Reading a nanobody interface on an anti-sigma factor antagonist

The surface covered by this nanobody was mostly helical, with adjoining loops, and mixed hydrophobic side chains with polar and charged ones. It belonged to an anti-sigma factor antagonist from Solirubrobacterales. All structures and outcomes here were computational predictions of the interface, and none was confirmed by experiment.

Target sequence: MSLPPHEPPPFSLEQRRAQDGSRVVTVRGEIDLATAPEVQQALGARQDGETALVLDLLGTSFLDSSGIRVLVEAHRHGAAQGVPFRVAGSRPVRELLETTGVAAHLELVDAPPA

Starting nanobody: QVQLVETGGGLVQAGGSLRLSCVASGGTSTIFFMGWFRQAPGKERDFVAGIFIRVDLEYYQDSVKGRFTISRDNAKNTVYLQMNSLKPEDTAVYYCKAIPYDELSPRNFEEVWGRGTLVTVSS

In silico complex, binder last:
């Protein structure tokens, strides 16, 4: 049963290891001041042997400034640690990242790895 | 709707400095993002620097990092671009962009542009 058409789904966060060794963090709902800390904590909780970190935002329709900060900080941290950080963005998220210039600092992908 | 007015453009010698100002006025108490973009003749409008107001997150195009600084004055709803060590390649019309935040419609990212201010850097 789907949620009402104009309401985002409840916030949820899941993690998995992809076939290529990437850690995939999947977020549904919105990233805002209330939920951004949980996303930041999940992105920061390194697993041994992960080859990349992928934030899957295909189910996310909105980021506020707190969400943007999480993305930028994750990118900077990955660069400092030599672990690639990639974002799979929904259309609204990609449009926000592009219109604010943040997309140029991120590696955007069409989908998380399988 | 927010209105943006840029000032501070002009002619400057290579190696010189300019400070651009962008004043946001009209109908909103909250700005989500303000930033500077530039368009050189025959080129697309490119990102230069931006700031997410509520979190004070600044970021810059790589080619201007270390030379340009974006800052703001919350009391005046004003964003500045301090441009140092200017190069002829920085010659462009500089545009301010804002994205107002509407708490009643937070998914609305309606952008607003200023009319631009010309910066010319001579060799």
């Amino acid at each position: 049963m789907s949620l009402p058409p104009h309401e985002p789904p409840p916030f949820s966060l899941e993690q998995r290891r992809a076939q290529d060794g990437s850690r995939v963090v999947t977020v549904r709902g919105e990233i805002d001041l209330a939920t951004a800390p949980e996303v930041q904590q999940a992105l920061g909780a390194r697993q041994d042997g992960e080859t990349a970190l992928v934030l899957d935002l295909l189910g996310t329709s909105f980021l506020d400034s707190s969400g943007i900060r999480v993305l930028v900080e994750a990118h900077r941290h990955g660069a400092a640690q030599g672990v690639p950080f990639r974002v799979a963005g929904s259309r609204p998220v990609r449009e926000l990242l592009e219109t604010t210039g943040v997309a140029a600092h991120l590696e955007l992908v069409d989908a998380p790895p399988a | 709707q927010v209105q943006l007015v840029e000032t501070g453009g002009g002619l400057v010698q290579a190696g010189g400095s300019l400070r651009l100002s962008c004043v946001a006025s009209g109908g909103t108490s909250t700005i989500f993002f303000m930033g500077w973009f530039r368009q050189a003749p025959g080129k697309e409008r490119d990102f230069v620097a931006g700031i997410f107001i509520r979190v004070d997150l600044e970021y810059y195009q790589d080619s201007v990092k270390g030379r340009f600084t974006i800052s703001r004055d919350n009391a005046k709803n004003t964003v500045y671009l301090q441009m140092n060590s200017l190069k002829p390649e920085d010659t462009a019309v500089y545009y301010c962009k804002a994205i107002p935040y509407d708490e009643l419609s937070p998914r609305n990212f309606e952008e607003v542009w200023g009319r631009g201010t010309l910066v010319t850097v001579s060799s």

Residues were numbered sequentially along each chain, without an antibody numbering scheme. Every substitution was in the binder, and each mutant was built from and compared with the incumbent, the best design up to that point.

The first mutant combined Arg54Ala in CDR2 with Tyr101Arg in CDR3. Arg54 had grazed target Ser65, and Tyr101 had grazed target Phe62. It scored above the starting design and became the incumbent. Both light contacts persisted, and Arg101 also approached target Asp64. A positive charge near that carboxylate may have helped, as may removing one near target Arg69, but the two effects were not separated.

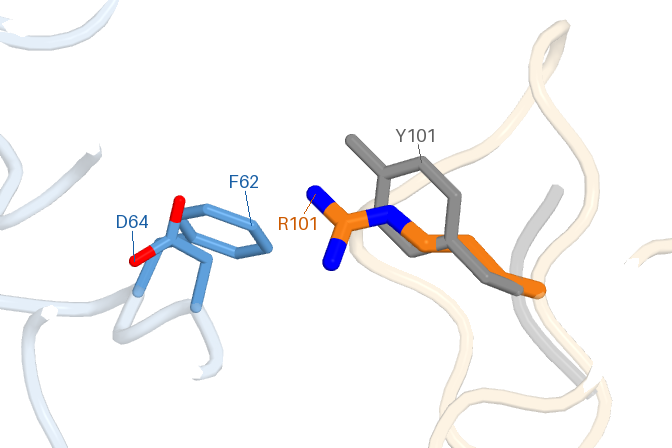
Tyr101Arg beside target Phe62 and Asp64, with the old side chain gray, the new one orange and target residues blue. The close-ups each come from a single predicted structure, whose polar contacts are dashed; the text goes by what most predictions agree on, which may be fewer bonds.

Next came Phe32Ser in CDR1 and Pro106Gly in CDR3. Phe32 had rested against target Asp64, Ser65 and Leu96, while Pro106 had brushed target Phe62. The predicted effect was negative. Ser32 kept only a faint touch on Ser65, and Gly106 made no lasting contact. Lost nonpolar surface and a looser loop were both plausible causes.

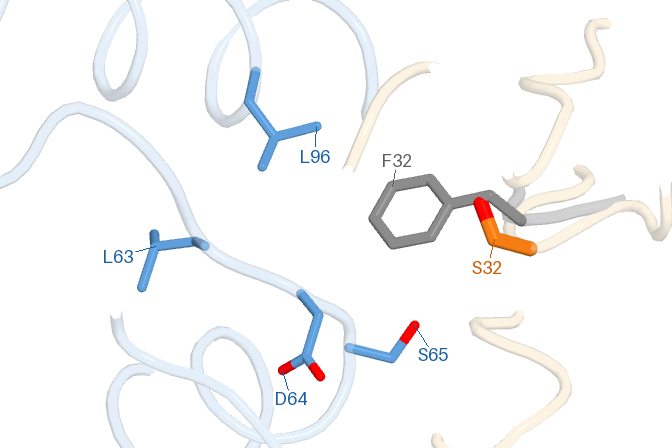
Phe32Ser with target Asp64, Ser65 and Leu96.

Phe32Leu altered the same contact with target Asp64, Ser65 and Leu96, and was paired with Asn108Thr at a CDR3 position that did not engage the target. This mutant scored far below the incumbent. Leu32 retained Asp64 and Ser65 but no longer reached Leu96, and Thr108 touched nothing. The missing hydrophobic contact may have contributed, though neither substitution was isolated.

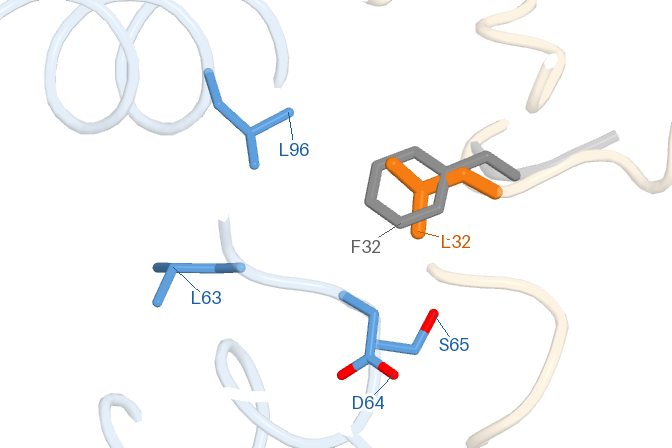
Phe32Leu with target Asp64, Ser65 and Leu96.

Phe32Leu was then combined with Phe33Trp, whose original ring lay against target Thr100. The predicted effect was strongly negative. Leu32 again missed target Leu96. Trp33 still met Thr100, but binder Tyr59 lost its hydrogen bond to the Thr100 backbone, and binder Tyr60 lost its backbone hydrogen bond to target His105. The larger indole may have nudged that part of the interface out of register.

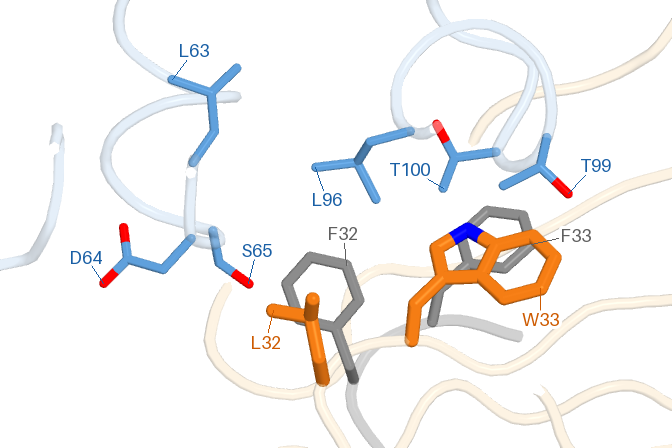
Phe32Leu and Phe33Trp with target Asp64, Ser65, Leu96 and Thr100.

Another mutant carried Phe33Ser, Leu57His and Arg107Phe. Phe33 had covered target Thr100, and Leu57 in CDR2 had leaned on target Ile68, Arg69 and Val72. Arg107 in CDR3 had formed a salt bridge with target Glu30, hydrogen bonded to Ser61 and touched Phe62. The mutant scored far below the incumbent. No reliable binding arrangement was predicted, so its contacts could not be read. Giving up hydrophobic side chains and a charge pair together was probably too much.

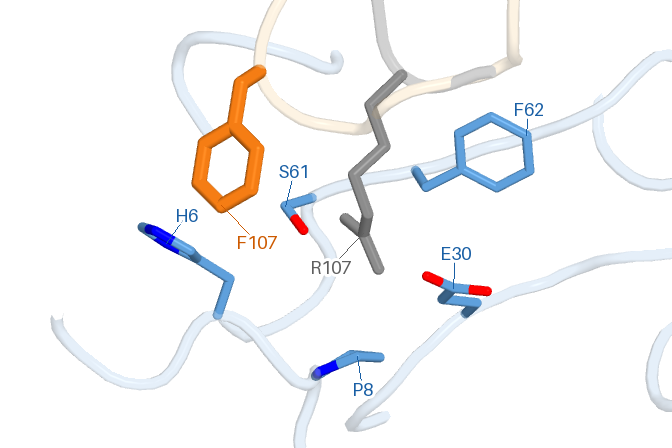
Arg107Phe, overlaid on the earlier design's pose, with target Glu30, Ser61 and Phe62.

Leu57Trp alone replaced the leucine lying against target Ile68, Arg69 and Val72. Its predicted effect was positive, and the mutant became the incumbent. Trp57 contacted target Val72 and Val102, while binder Val55 picked up Ile68 and the backbone of binder Ala54 hydrogen bonded to Arg69. The broad ring probably filled this hydrophobic stretch better and helped seat CDR2.

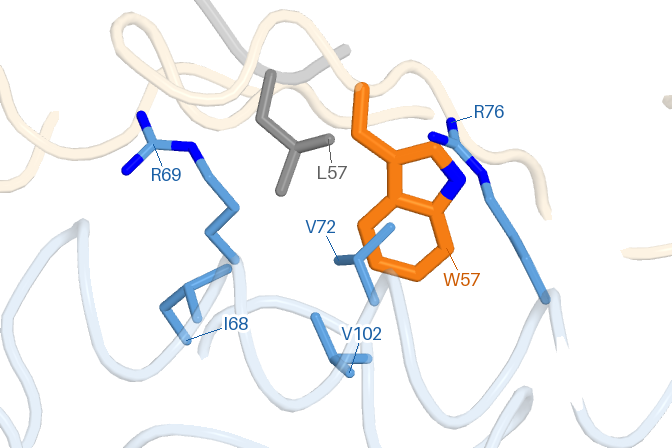
Leu57Trp with target Ile68, Arg69, Val72 and Val102.

Glu58Ile, Ile99Val and Leu104Arg were introduced together. Glu58 in CDR2 and Leu104 in CDR3 had no persistent target contact, and Ile99 in CDR3 had skimmed target Leu96, Thr99 and Thr100. The score fell far below the incumbent's. Val99 skimmed only Thr99, the other new residues stayed clear, and the recently gained contacts of binder Ala54 and Val55 disappeared. An indirect change in loop shape was a possible explanation.

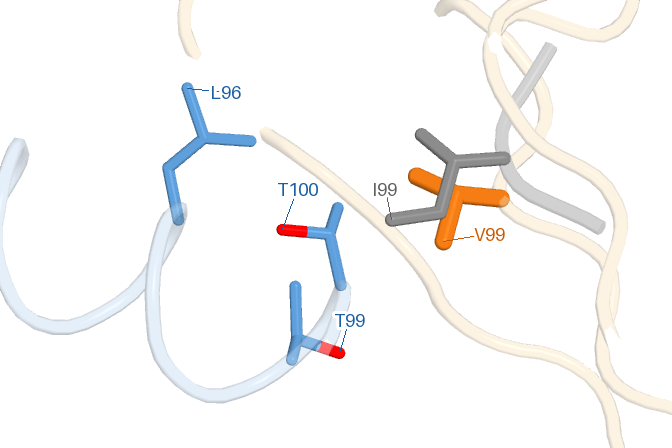
Ile99Val with target Leu96, Thr99 and Thr100.

Ile99Val was also combined with Pro100Ala and Phe109Tyr, all in CDR3. Beside the lightly engaged Ile99, Pro100 had made no regular contact, whereas Phe109 had sat against target Phe62 and Leu96. The predicted effect was large and negative. Tyr109 kept both partners and added a hydrogen bond to the backbone of target Leu63. However, binder Phe32 lost target Asp64 and Ser65, and binder Tyr60 lost its bond to target His105. Trimming Ile99 or removing the rigid proline may have weakened the loop's support.

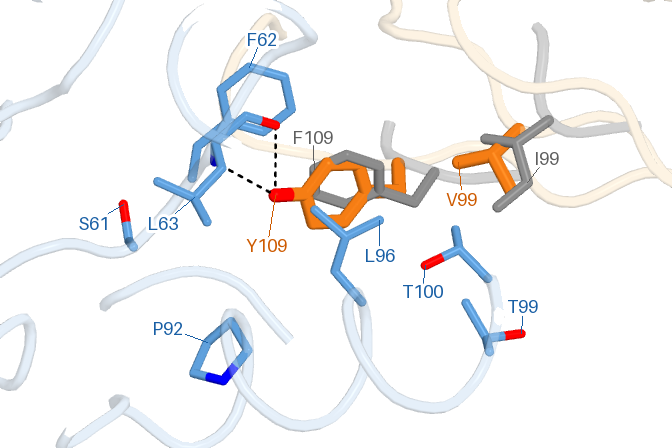
Phe109Tyr and Ile99Val with target Phe62, Leu63, Leu96 and Thr100.

Trp57Glu put a carboxylate where the indole had contacted target Val72 and Val102. It scored far below the incumbent. Glu57 formed salt bridges with target Arg69 and Arg76, but lay near the like charge of target Glu73 and gave up both valines. Binder Ala54, Val55 and Tyr59 also lost interactions. Surface salt bridges apparently could not repay the loss of hydrophobic burial.

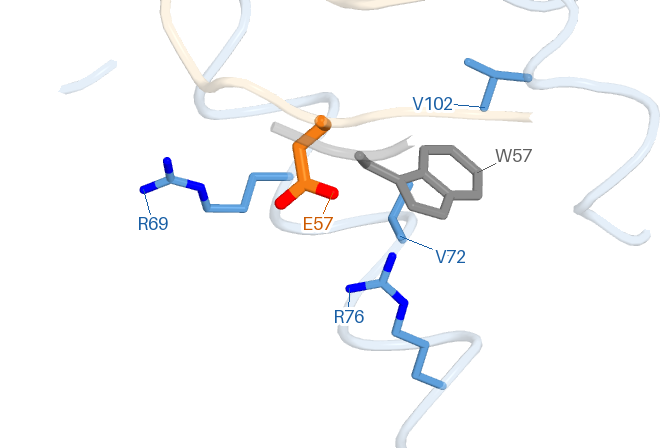
Trp57Glu with target Arg69, Val72, Arg76 and Val102.

Phe32Leu, Leu104Arg and Phe109Tyr then appeared in one mutant. In the incumbent, Phe32 touched target Asp64, Ser65, Ile68 and Leu96, Leu104 was free of the target, and Phe109 touched target Phe62 and Leu96. The mutant scored above the incumbent and replaced it, with all three substitutions carried forward.

This time Leu32 kept Leu96 along with Asp64 and Ser65. Tyr109 added target Pro92 and the hydrogen bond to the target Leu63 backbone, while Arg104 made no contact. Binder Trp57 extended to target Ile68, Leu71 and Leu106, although binder Val55 let go of Ile68. The new bond and fuller burial of the indole were likely contributors. Each substitution had earlier belonged to a losing mutant, which showed why a combined result cannot be assigned to one member.

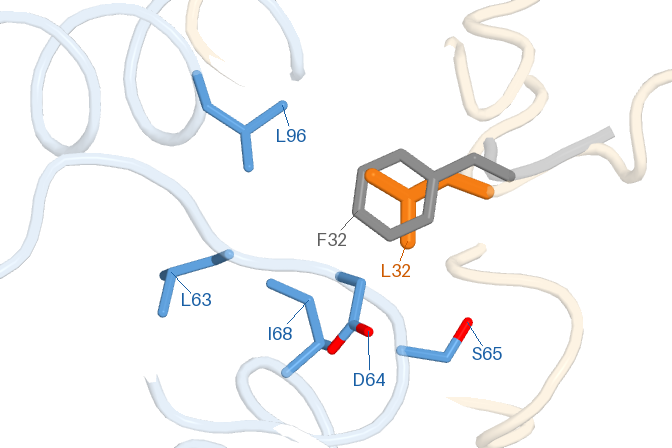
Phe32Leu with target Asp64, Ser65, Ile68 and Leu96.

Ser29Phe changed a CDR1 residue with no stable target contact, and Pro106Asn changed a proline now resting on target Phe62. Together they had a negative predicted effect. Phe29 found no partner, Asn106 only brushed Phe62, and binder Trp57 withdrew from target Ile68, Leu71 and Leu106. As with the earlier glycine, the proline's rigidity or nonpolar ring may have been missed.

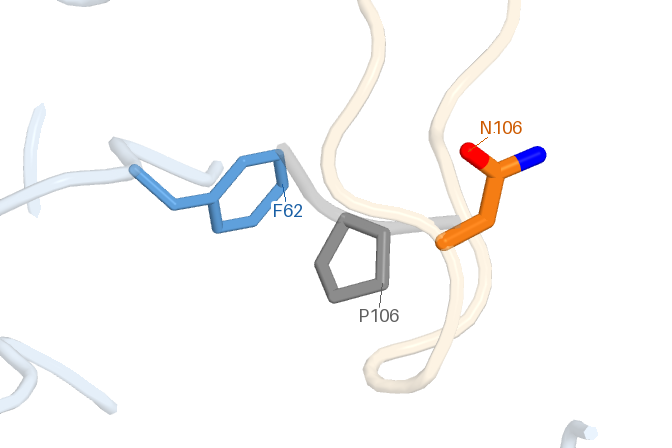
Pro106Asn with target Phe62.

Asn108Glu placed a negative charge at a position that had stayed off the target. The mutant scored about level with the incumbent, which was retained. Glu108 also stayed off the target, so the charge probably had little to attract or repel.

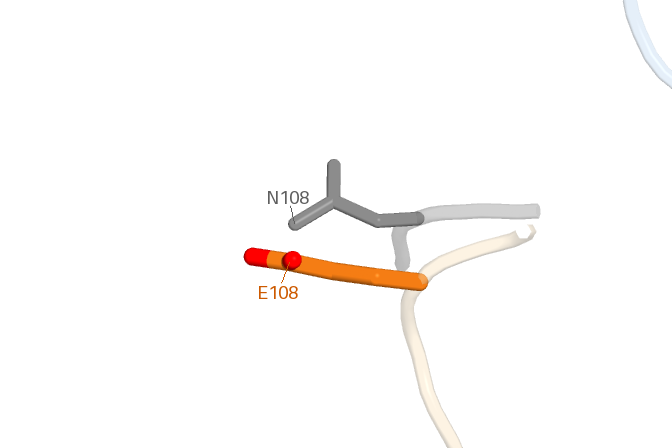
Asn108Glu, with no target residue near enough to be drawn.

Leu32Met exchanged the branched side chain touching target Asp64, Ser65 and Leu96 for a more flexible one. The predicted effect was negative. Met32 held only Asp64, and binder Trp57 lost target Ile68, Leu71 and Leu106 while gaining His105. Hydrophobicity alone seemed insufficient here without a shape that met Leu96.

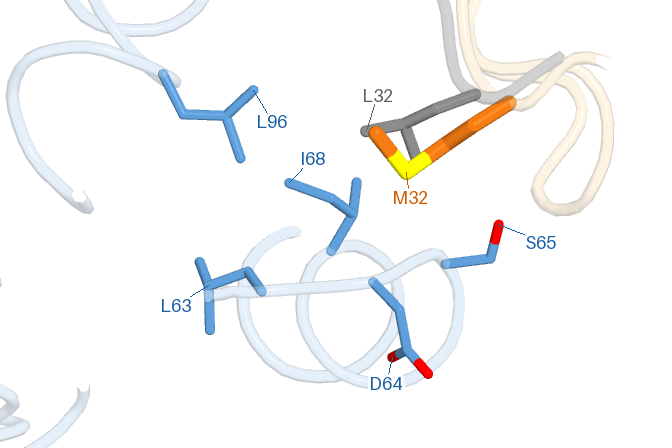
Leu32Met with target Asp64, Ser65 and Leu96.

Ile99Val was next paired with Arg101His. Ile99 still skimmed target Leu96, Thr99 and Thr100, and Arg101 by now had no consistent contact. This pair scored below the incumbent. His101 settled against target Phe62, but Val99 no longer reached Thr99 and binder Leu32 lost target Ser65. Every mutant containing Val99 had scored lower, which cast suspicion on it without isolating it.

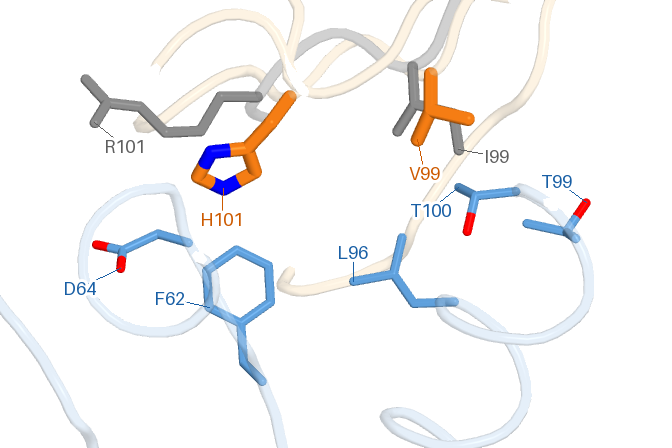
Ile99Val and Arg101His with target Phe62, Leu96, Thr99 and Thr100.

Phe33Met replaced the aromatic ring against target Thr100. On its own, it had a strongly negative predicted effect. Met33 still touched Thr100, yet binder Trp57 lost target Ile68, Leu71 and Leu106. Taken with the tryptophan and serine mutants, this suggested that the size and shape of phenylalanine helped position the wider interface.

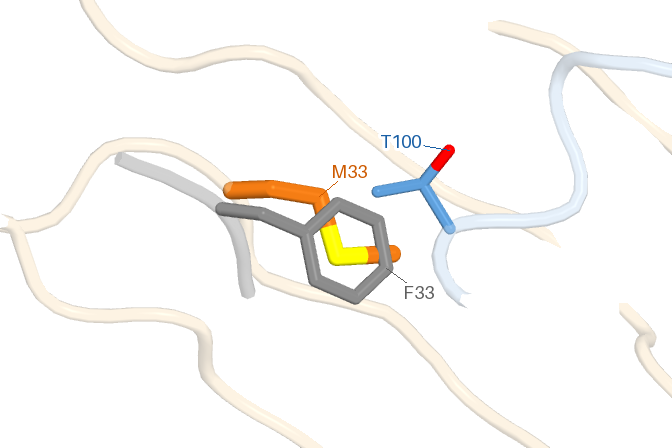
Phe33Met with target Thr100.

Tyr59Ala in CDR2 was combined with Lys97Arg in CDR3. Tyr59 had hydrogen bonded to the target Thr100 backbone and lain across Thr100, Gly101, Val102 and His105. Lys97 had hydrogen bonded to both backbone and side chain of target Thr99. The mutant scored below the incumbent. Ala59 retained only Gly101 and Val102, and Arg97 only the backbone bond. New interactions, including a salt bridge from binder Arg101 to target Asp64, apparently did not compensate.

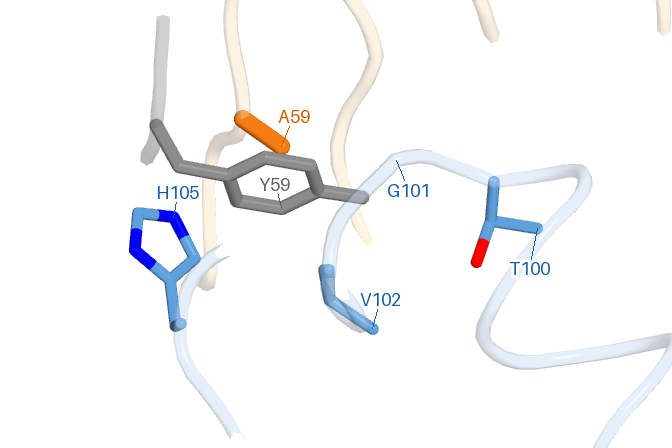
Tyr59Ala with target Thr100, Gly101, Val102 and His105.

Leu32Gln introduced an amide where leucine had met target Asp64, Ser65 and Leu96. It scored far below the incumbent. Gln32 kept no dependable contact, binder Trp57 lost target Leu71 and Leu106, and binder Tyr59 lost target His105. A polar group probably suited the neighborhood of Leu96 poorly and stayed in solvent.

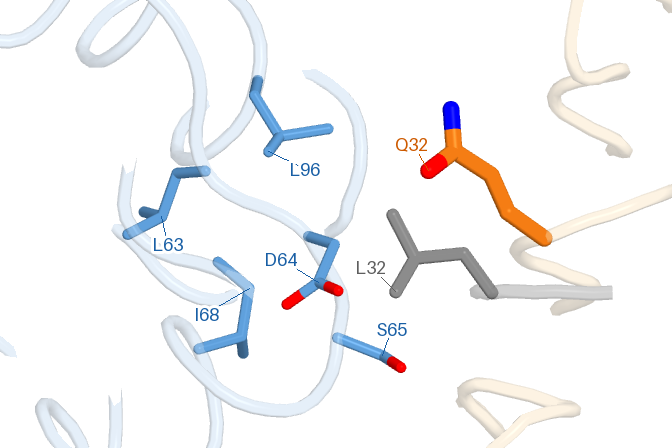
Leu32Gln with target Asp64, Ser65 and Leu96.

Tyr59Ala by itself removed the ring that spanned target Thr100 to His105 and the hydroxyl bonded to the Thr100 backbone. The predicted effect was negative. Ala59 touched only target Gly101, and binder Trp57 lost target Ile68, Leu71 and Leu106. Tyrosine therefore appeared to matter independently of position 97, probably by supplying both packing and a hydrogen bond.

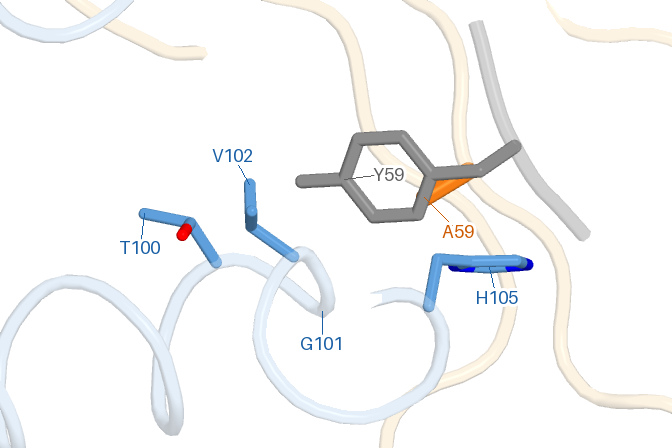
Tyr59Ala alone with target Thr100, Gly101, Val102 and His105.

The best design overall carried Phe32Leu, Arg54Ala, Leu57Trp, Tyr101Arg, Leu104Arg and Phe109Tyr. It scored far above the start, and its interface was predicted with confidence.

Final nanobody: QVQLVETGGGLVQAGGSLRLSCVASGGTSTILFMGWFRQAPGKERDFVAGIFIAVDWEYYQDSVKGRFTISRDNAKNTVYLQMNSLKPEDTAVYYCKAIPRDERSPRNYEEVWGRGTLVTVSS

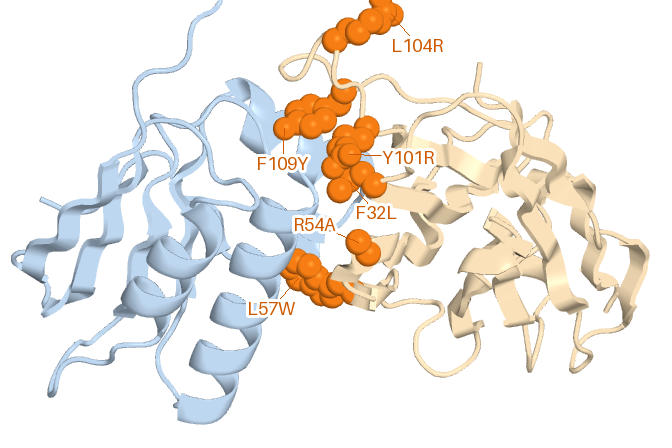
The final complex, with the target pale blue, the binder pale orange and side chains that differ from the start as orange spheres.

For this target, the predictions favored a large aromatic side chain at binder position 57, where tryptophan covered target Ile68, Leu71, Val72, Val102 and Leu106. Around target Thr100 they favored phenylalanine at binder position 33 and tyrosine at 59. Binder position 32 did best with a nonpolar side chain that reached target Leu96, as phenylalanine did and leucine did in the right context. Tyrosine at binder position 109 suited target Phe62, Pro92 and Leu96 and bonded to the Leu63 backbone, although its contribution was never isolated. Binder Phe47 and Phe52 supplied further packing, and Lys97 and Glu111 hydrogen bonded to target Thr99, but none of these was changed alone.

The predictions disfavored polar residues at binder position 32, methionine at 32 or 33, alanine at 59, and glutamate at 57 even when it formed salt bridges. More tentatively, they favored keeping binder Ile99, Pro100 and Pro106 in CDR3. Above all, they favored well-fitted hydrophobic and aromatic side chains, supported by hydrogen bonds to the target's backbone.